User: A tryptophan sits in a loop of my target, a Fur family ferric uptake regulator from Phycicoccus, where a nanobody is modelled to bind.

Target: MNPAVGYLTHLADQEGVTPIHNHEPSFWLRARLVDLHSRWNTGRMLTCRHVLTQPGGVFITALWLPEVMVCTSCAVDALRLPAAADLTCDRCSAPDPKTRAVAVDEQGVIVTFGLCPDCYRREMPA

Starting nanobody: QVQLQESGGGLVQAGGSLRLSCAASGSSIRFSLMGWYRQAPGKQREFVAISFLESTRYAGSVKGRFTISRDNAKNTVYLQMNSLEPEDTAVYYCNVTRGRVEYWGQGTQVTVSA

Predicted structure:
Amino acid sequence: MNPAVGYLTHLADQEGVTPIHNHEPSFWLRARLVDLHSRWNTGRMLTCRHVLTQPGGVFITALWLPEVMVCTSCAVDALRLPAAADLTCDRCSAPDPKTRAVAVDEQGVIVTFGLCPDCYRREMPA
Amino acid sequence: QVQLQESGGGLVQAGGSLRLSCAASGSSIRFSLMGWYRQAPGKQREFVAISFLESTRYAGSVKGRFTISRDNAKNTVYLQMNSLEPEDTAVYYCNVTRGRVEYWGQGTQVTVSA
Repeated sequence: MNPAVGYLTHLADQEGVTPIHNHEPSFWLRARLVDLHSRWNTGRMLTCRHVLTQPGGVFITALWLPEVMVCTSCAVDALRLPAAADLTCDRCSAPDPKTRAVAVDEQGVIVTFGLCPDCYRREMPA
Repeated sequence: QVQLQESGGGLVQAGGSLRLSCAASGSSIRFSLMGWYRQAPGKQREFVAISFLESTRYAGSVKGRFTISRDNAKNTVYLQMNSLEPEDTAVYYCNVTRGRVEYWGQGTQVTVSA
């Protein structure tokens, strides 16, 4: 089992973060993931020290703070999980009291973000 | 809500030093992304330094001369500026990013005379 998938289950159970299992991400999400890969490939990420000391660890970033990557033990505080706590949709930028926190596994890095109900429907498989 | 107040700017001769402070109120900055930016007359605001936990990053033009630091107990971030040059003349702004929200200070003027 991919360790990132195991941590997604933990996030769903303990932090209320809904995994998105999408083989074909939306155009919007694909663009966000391309941008993240560019950042990761430049080596310009700001991290907790555990990212440097934990080979093979699970790392987390958020679309609202894409400069930052942290380990699982730092994530709740550093990223202020769950993402829905500030009730702002990361897709449309609108405040919505029904915004929910979601996450995807992108090649062993967990990417979390918040979606209002309309954007959530657009991002979920039919 | 986070409010930011910069201080420590002023007039200094080339080669001199200044320490800027940015005091935050309203919430702890411990897990915040903290930065310094500057804007010279007629130019766009540019990145100077950024700090997150133990990680720091600097603009190439200031690396080795400027040091960002923080004191979480005082809820304050600092920029130590050494070997100042006239090209460092600008209004310096503190930025705090907490979750999805950016907070900016009002700026403090730094003027470096030849």

How should I read the mutants?

Reply: Every structure and binding effect here comes from a prediction model, not from measurement. Each mutant is compared with the baseline, the best design so far. Numbering runs sequentially along each chain, not by an antibody scheme. Mutations are always in the nanobody, and the tryptophan is target W64.

User: What about F31→Q, I50→L, E54→T and G99→D together? F31 rests on target D77 and A78, I50 meets L46, E54 pairs with R49, and G99 grazes W64.

Reply: The set is expected to reduce affinity sharply. The model finds no reliable placement, so no single mutation can be blamed.

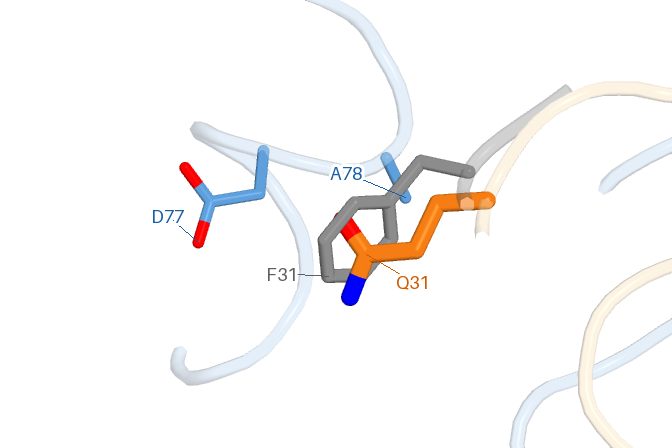
F31→Q overlaid on the baseline pose near D77 and A78, with the old side chain gray, the new orange and target residues blue. The close-ups each come from a single predicted structure, whose polar contacts are dashed; the text goes by what most predictions agree on, which may be fewer bonds.

User: And F31→R with R100→L? Besides F31's contacts, this changes an arginine that lies against target W64 and T88 and forms salt bridges with D86 and D90.

Reply: This mutant is far less likely to bind, by the model, and has no dependable pose. Leucine cannot pair with those aspartates, though losing F31's ring may also matter.

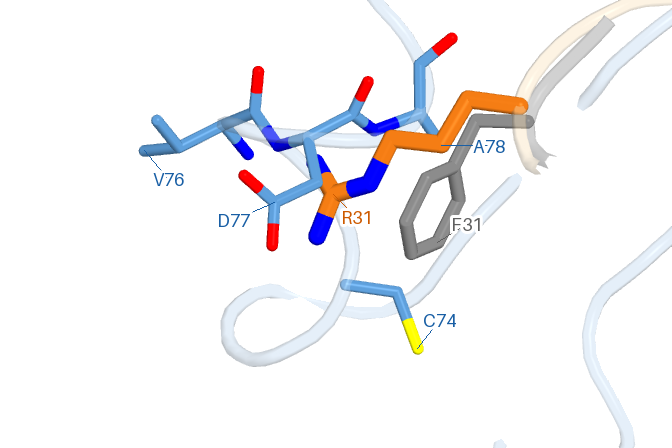
F31→R overlaid on the baseline pose near target C74, V76, D77 and A78.

User: What of M34→V and T56→S? M34 has no steady contact, and T56 only brushes target L46.

Reply: The pair comes out ahead in the prediction and becomes the baseline. V34 and S56 touch no more than their predecessors, so contacts don't explain the gain.

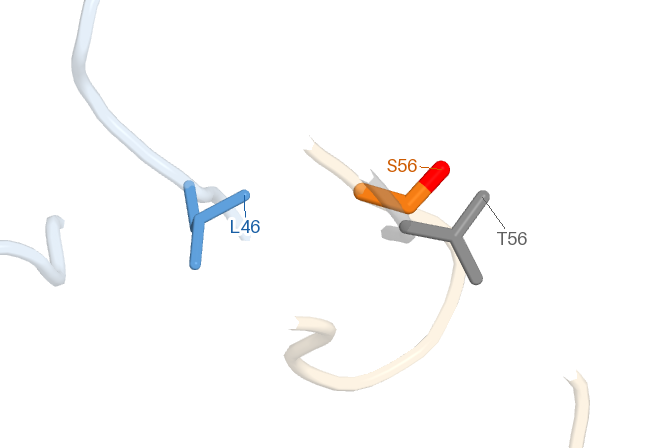
T56→S beside target L46.

User: L33 in CDR1 lies against target L65 and E67. What does L33→S do?

Reply: It is predicted to diminish binding greatly, leaving no trustworthy pose. Serine is probably too short to cover L65.

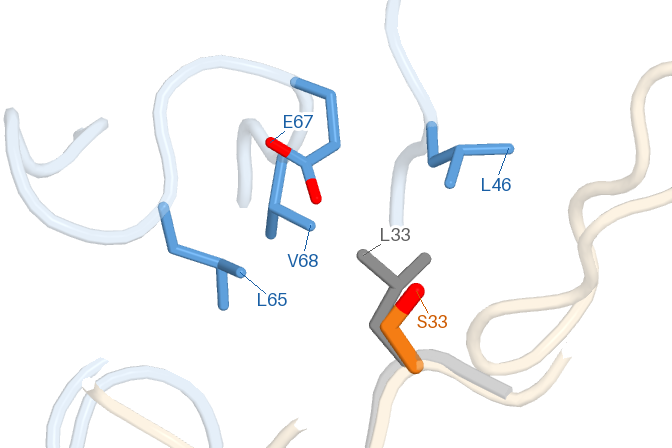
L33→S with target L46, L65, E67 and V68.

User: F52 in CDR2 sits among target L46, T47, V68, V70 and A78. How does F52→W fare?

Reply: It is expected to hurt. Tryptophan reaches the same residues, so its extra bulk may simply fit this mostly hydrophobic pocket less well.

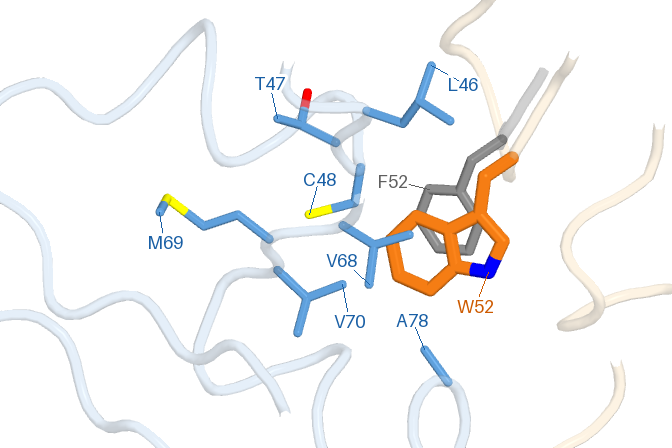
F52→W among target L46, T47, V68, V70 and A78.

User: Take S55→N, R57→Y, G99→D and R100→K. S55 touches target L46 and hydrogen-bonds to T47's backbone, R57 meets R44 and L46, G99 skims W64 and L81, and R100 pairs with D90.

Reply: The mutant falls far behind in the prediction. Yet N55 keeps the hydrogen bond, D99 pairs with target R80, and K100 bridges to D86 and D90. Y57 loses L46, but the contacts offer no clear cause for so large a drop.

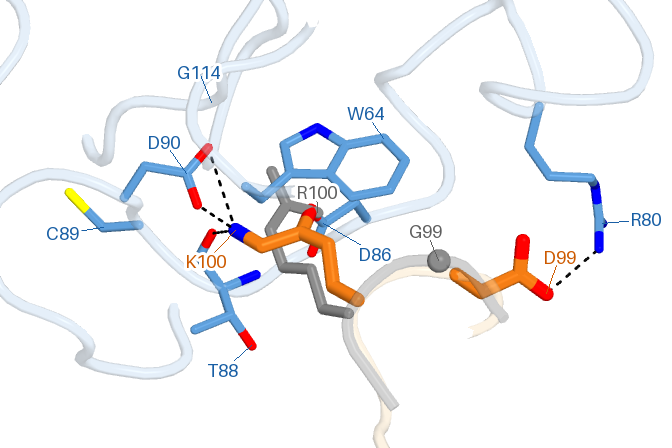
R100→K and G99→D near target W64, R80, D86, T88 and D90.

User: Back in the pocket by target L46 and V68, what about F52→V?

Reply: A steep reduction in affinity is expected, and the model cannot settle on a pose. Valine may leave too much of the pocket empty.

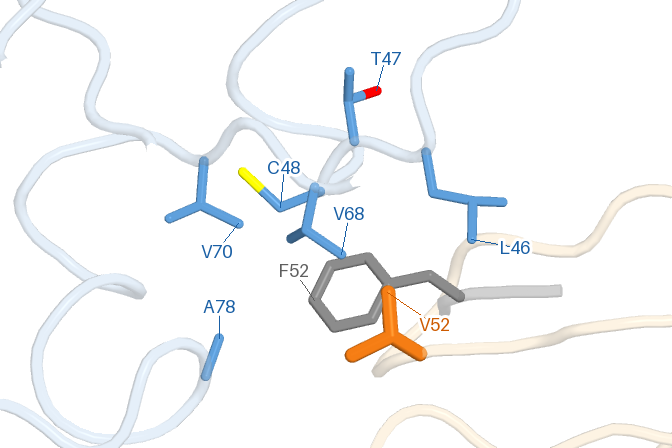
F52→V with target L46, V68, V70 and A78.

User: And F52→Y, adding a hydroxyl to the ring in that pocket?

Reply: By the model, it is much less likely to bind. Tyrosine hydrogen-bonds to target A78's backbone and reaches L65, but loses T47 and V70. Accommodating the hydroxyl probably displaces the ring.

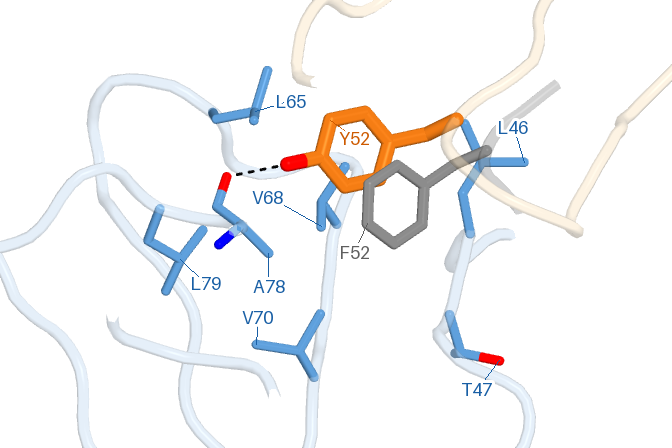
F52→Y near target L46, L65, V68, V70 and A78.

User: T97 in CDR3 makes only glancing contact with target L65. What happens with T97→K?

Reply: It is predicted to boost binding and joins the baseline. Lysine lies along L65 and forms a salt bridge with target E67. Its length and charge plausibly outweigh the loss of nanobody S55's hydrogen bond to T47.

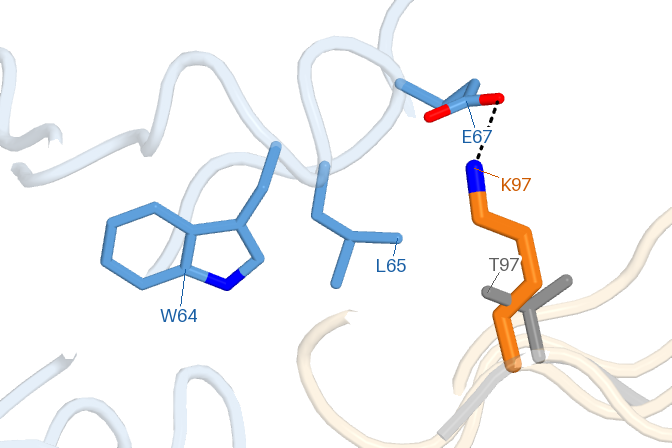
T97→K with target W64, L65 and E67.

User: How about L33→A, R57→I, R98→H and G99→P? L33 meets target L65 and E67, R57 meets R44, R98 sits against the like-charged R80, and G99 brushes W64 and R80.

Reply: Together they are expected to hurt badly. The pose shifts: P99 rests on target W64 and L81, and I57 on L46, while A33 and H98 make little contact. Nanobody K97 loses L65 and E67. Uncovering that patch may be the cost, though no mutation is isolated.

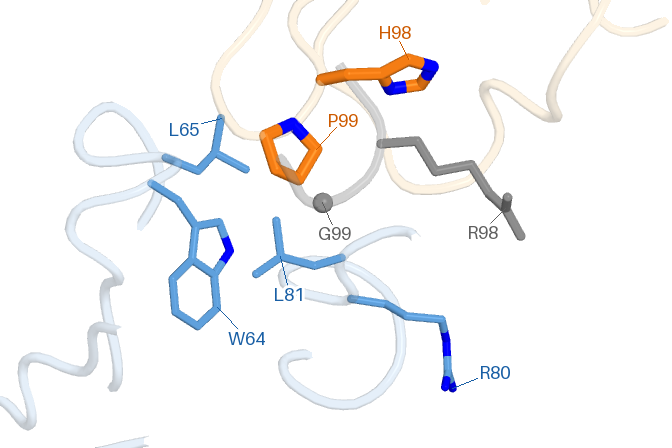
G99→P and R98→H near target W64, L65, R80 and L81.

User: Consider R30→E, S32→D, L33→R and F52→I. R30 and S32 have no steady partners, L33 meets target L65 and E67, and F52 occupies the pocket.

Reply: This combination is expected to enhance affinity and is carried forward. D32 pairs with target R80, while R33 lies across L46 and L65 and takes over the E67 salt bridge from K97. I52 keeps L46, V68 and A78, nanobody L53 gains C74, and S55 regains its hydrogen bond. E30 has no steady contact. Better charge matching may contribute, but the credit is shared.

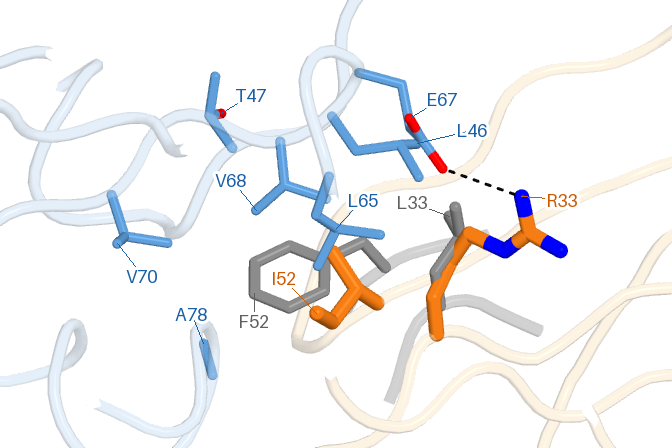
F52→I and L33→R with target L46, L65, E67, V68 and A78.

User: Suppose we revert with R33→L, I52→F, S56→T and K97→T. R33 pairs with target E67, I52 sits in the pocket, S56 grazes L46, and K97 touches L65 and hydrogen-bonds to W64's backbone.

Reply: The mutant comes out behind in the prediction. F52 recovers target T47 and V70, but L33 and T97 only skim L65, and T56 still grazes L46. Losing the salt bridge and hydrogen bond may contribute.

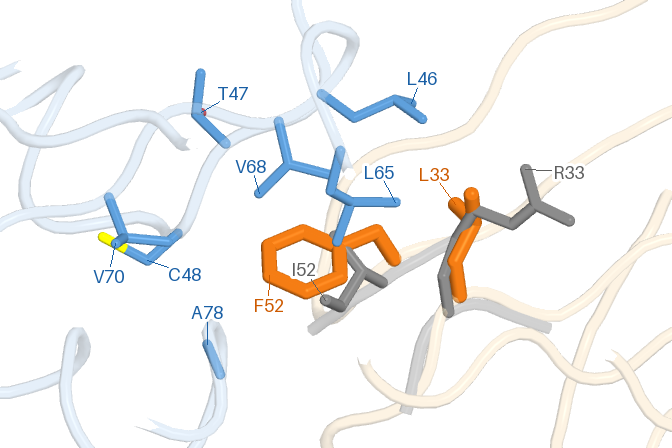
I52→F and R33→L near target L46, L65, V68, V70 and A78.

User: What about F31→N, L53→I, E54→D and R100→S? F31 touches target D77, L53 meets C48 and C74, E54 pairs with R49, and R100 with D86 and D90.

Reply: Binding is predicted to diminish severely, and no convincing pose emerges. Shorter side chains may miss their charged partners, but the effects can't be separated.

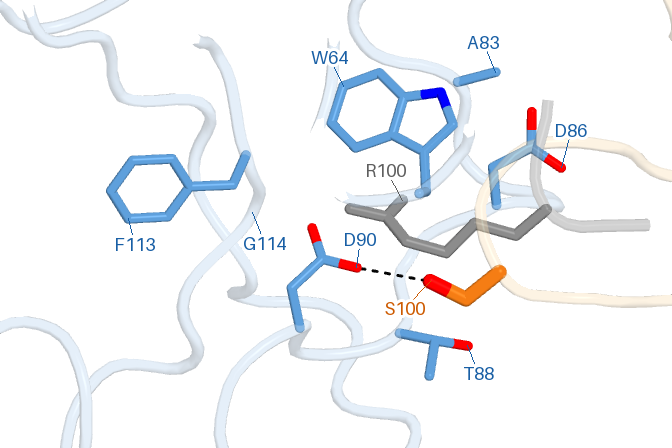
R100→S near target W64, D86, T88 and D90.

User: And I52→F alone, where isoleucine touches target L46, V68 and A78?

Reply: That is expected to reduce affinity. The ring adds target V70, but nanobody L53 loses C74, S55 no longer rests against T47, and R57 loses M45. In this baseline, isoleucine seems to let its CDR2 neighbors sit closer.

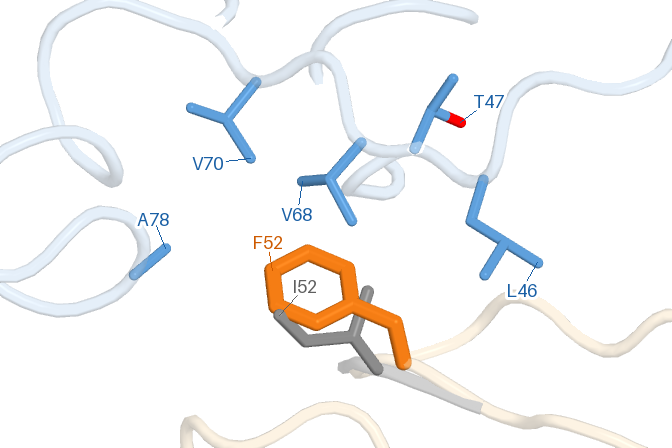
I52→F among target L46, T47, V68, V70 and A78.

User: What does R100→F do alone, replacing the arginine against target W64, D86, T88 and D90?

Reply: It leaves the nanobody far less likely to bind, by the model. The ring just brushes target W64, L87 and T88, and the salt bridges and the hydrogen bond to T88's backbone vanish. This acidic patch apparently needs a positive charge.

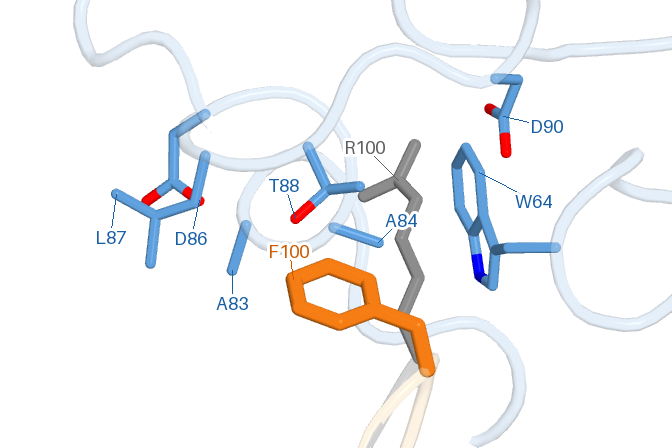
R100→F near target W64, D86, L87, T88 and D90.

User: I50 rests on target L46. How does I50→L do by itself?

Reply: Predicted binding is essentially unchanged, so the baseline stays. Leucine touches L46 more lightly, suggesting some tolerance here.

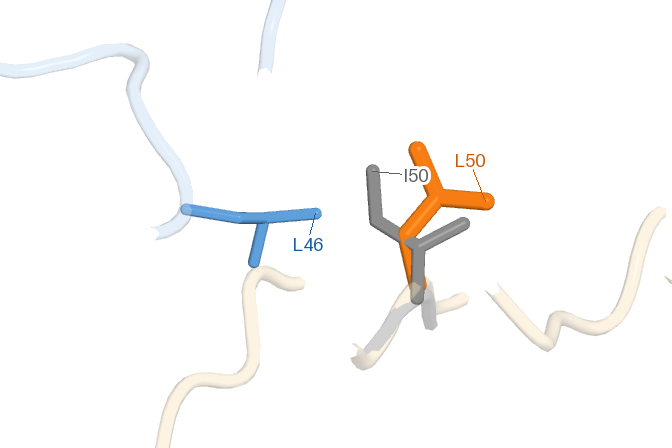
I50→L beside target L46.

User: Which design is best overall, and what does this target want?

Reply: The best carries R30→E, S32→D, L33→R, M34→V, F52→I, T56→S and T97→K. It comes out far ahead of the start in the prediction, with a confidently modelled interface.

Final nanobody: QVQLQESGGGLVQAGGSLRLSCAASGSSIEFDRVGWYRQAPGKQREFVAISILESSRYAGSVKGRFTISRDNAKNTVYLQMNSLEPEDTAVYYCNVKRGRVEYWGQGTQVTVSA

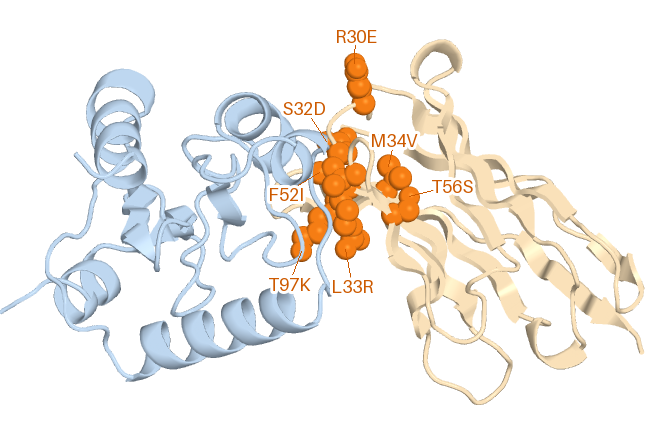
The final complex, with the target pale blue, the nanobody pale orange and side chains that differ from the start as orange spheres.

The predictions favor arginine at nanobody position 100, lying against target W64 and pairing with D86 and D90. They favor long side chains at 33 and 97, covering target L65 with positive charge near E67. At 52, they prefer isoleucine for the pocket of target L46, V68 and A78, with phenylalanine workable.

The best design also sets D32 against target R80, E54 against R49, F31 against D77 and S55 against T47's backbone, though none of these is tested alone.

The predictions argue against an uncharged residue at 100, a very short one at 33, and valine, tyrosine or tryptophan at 52.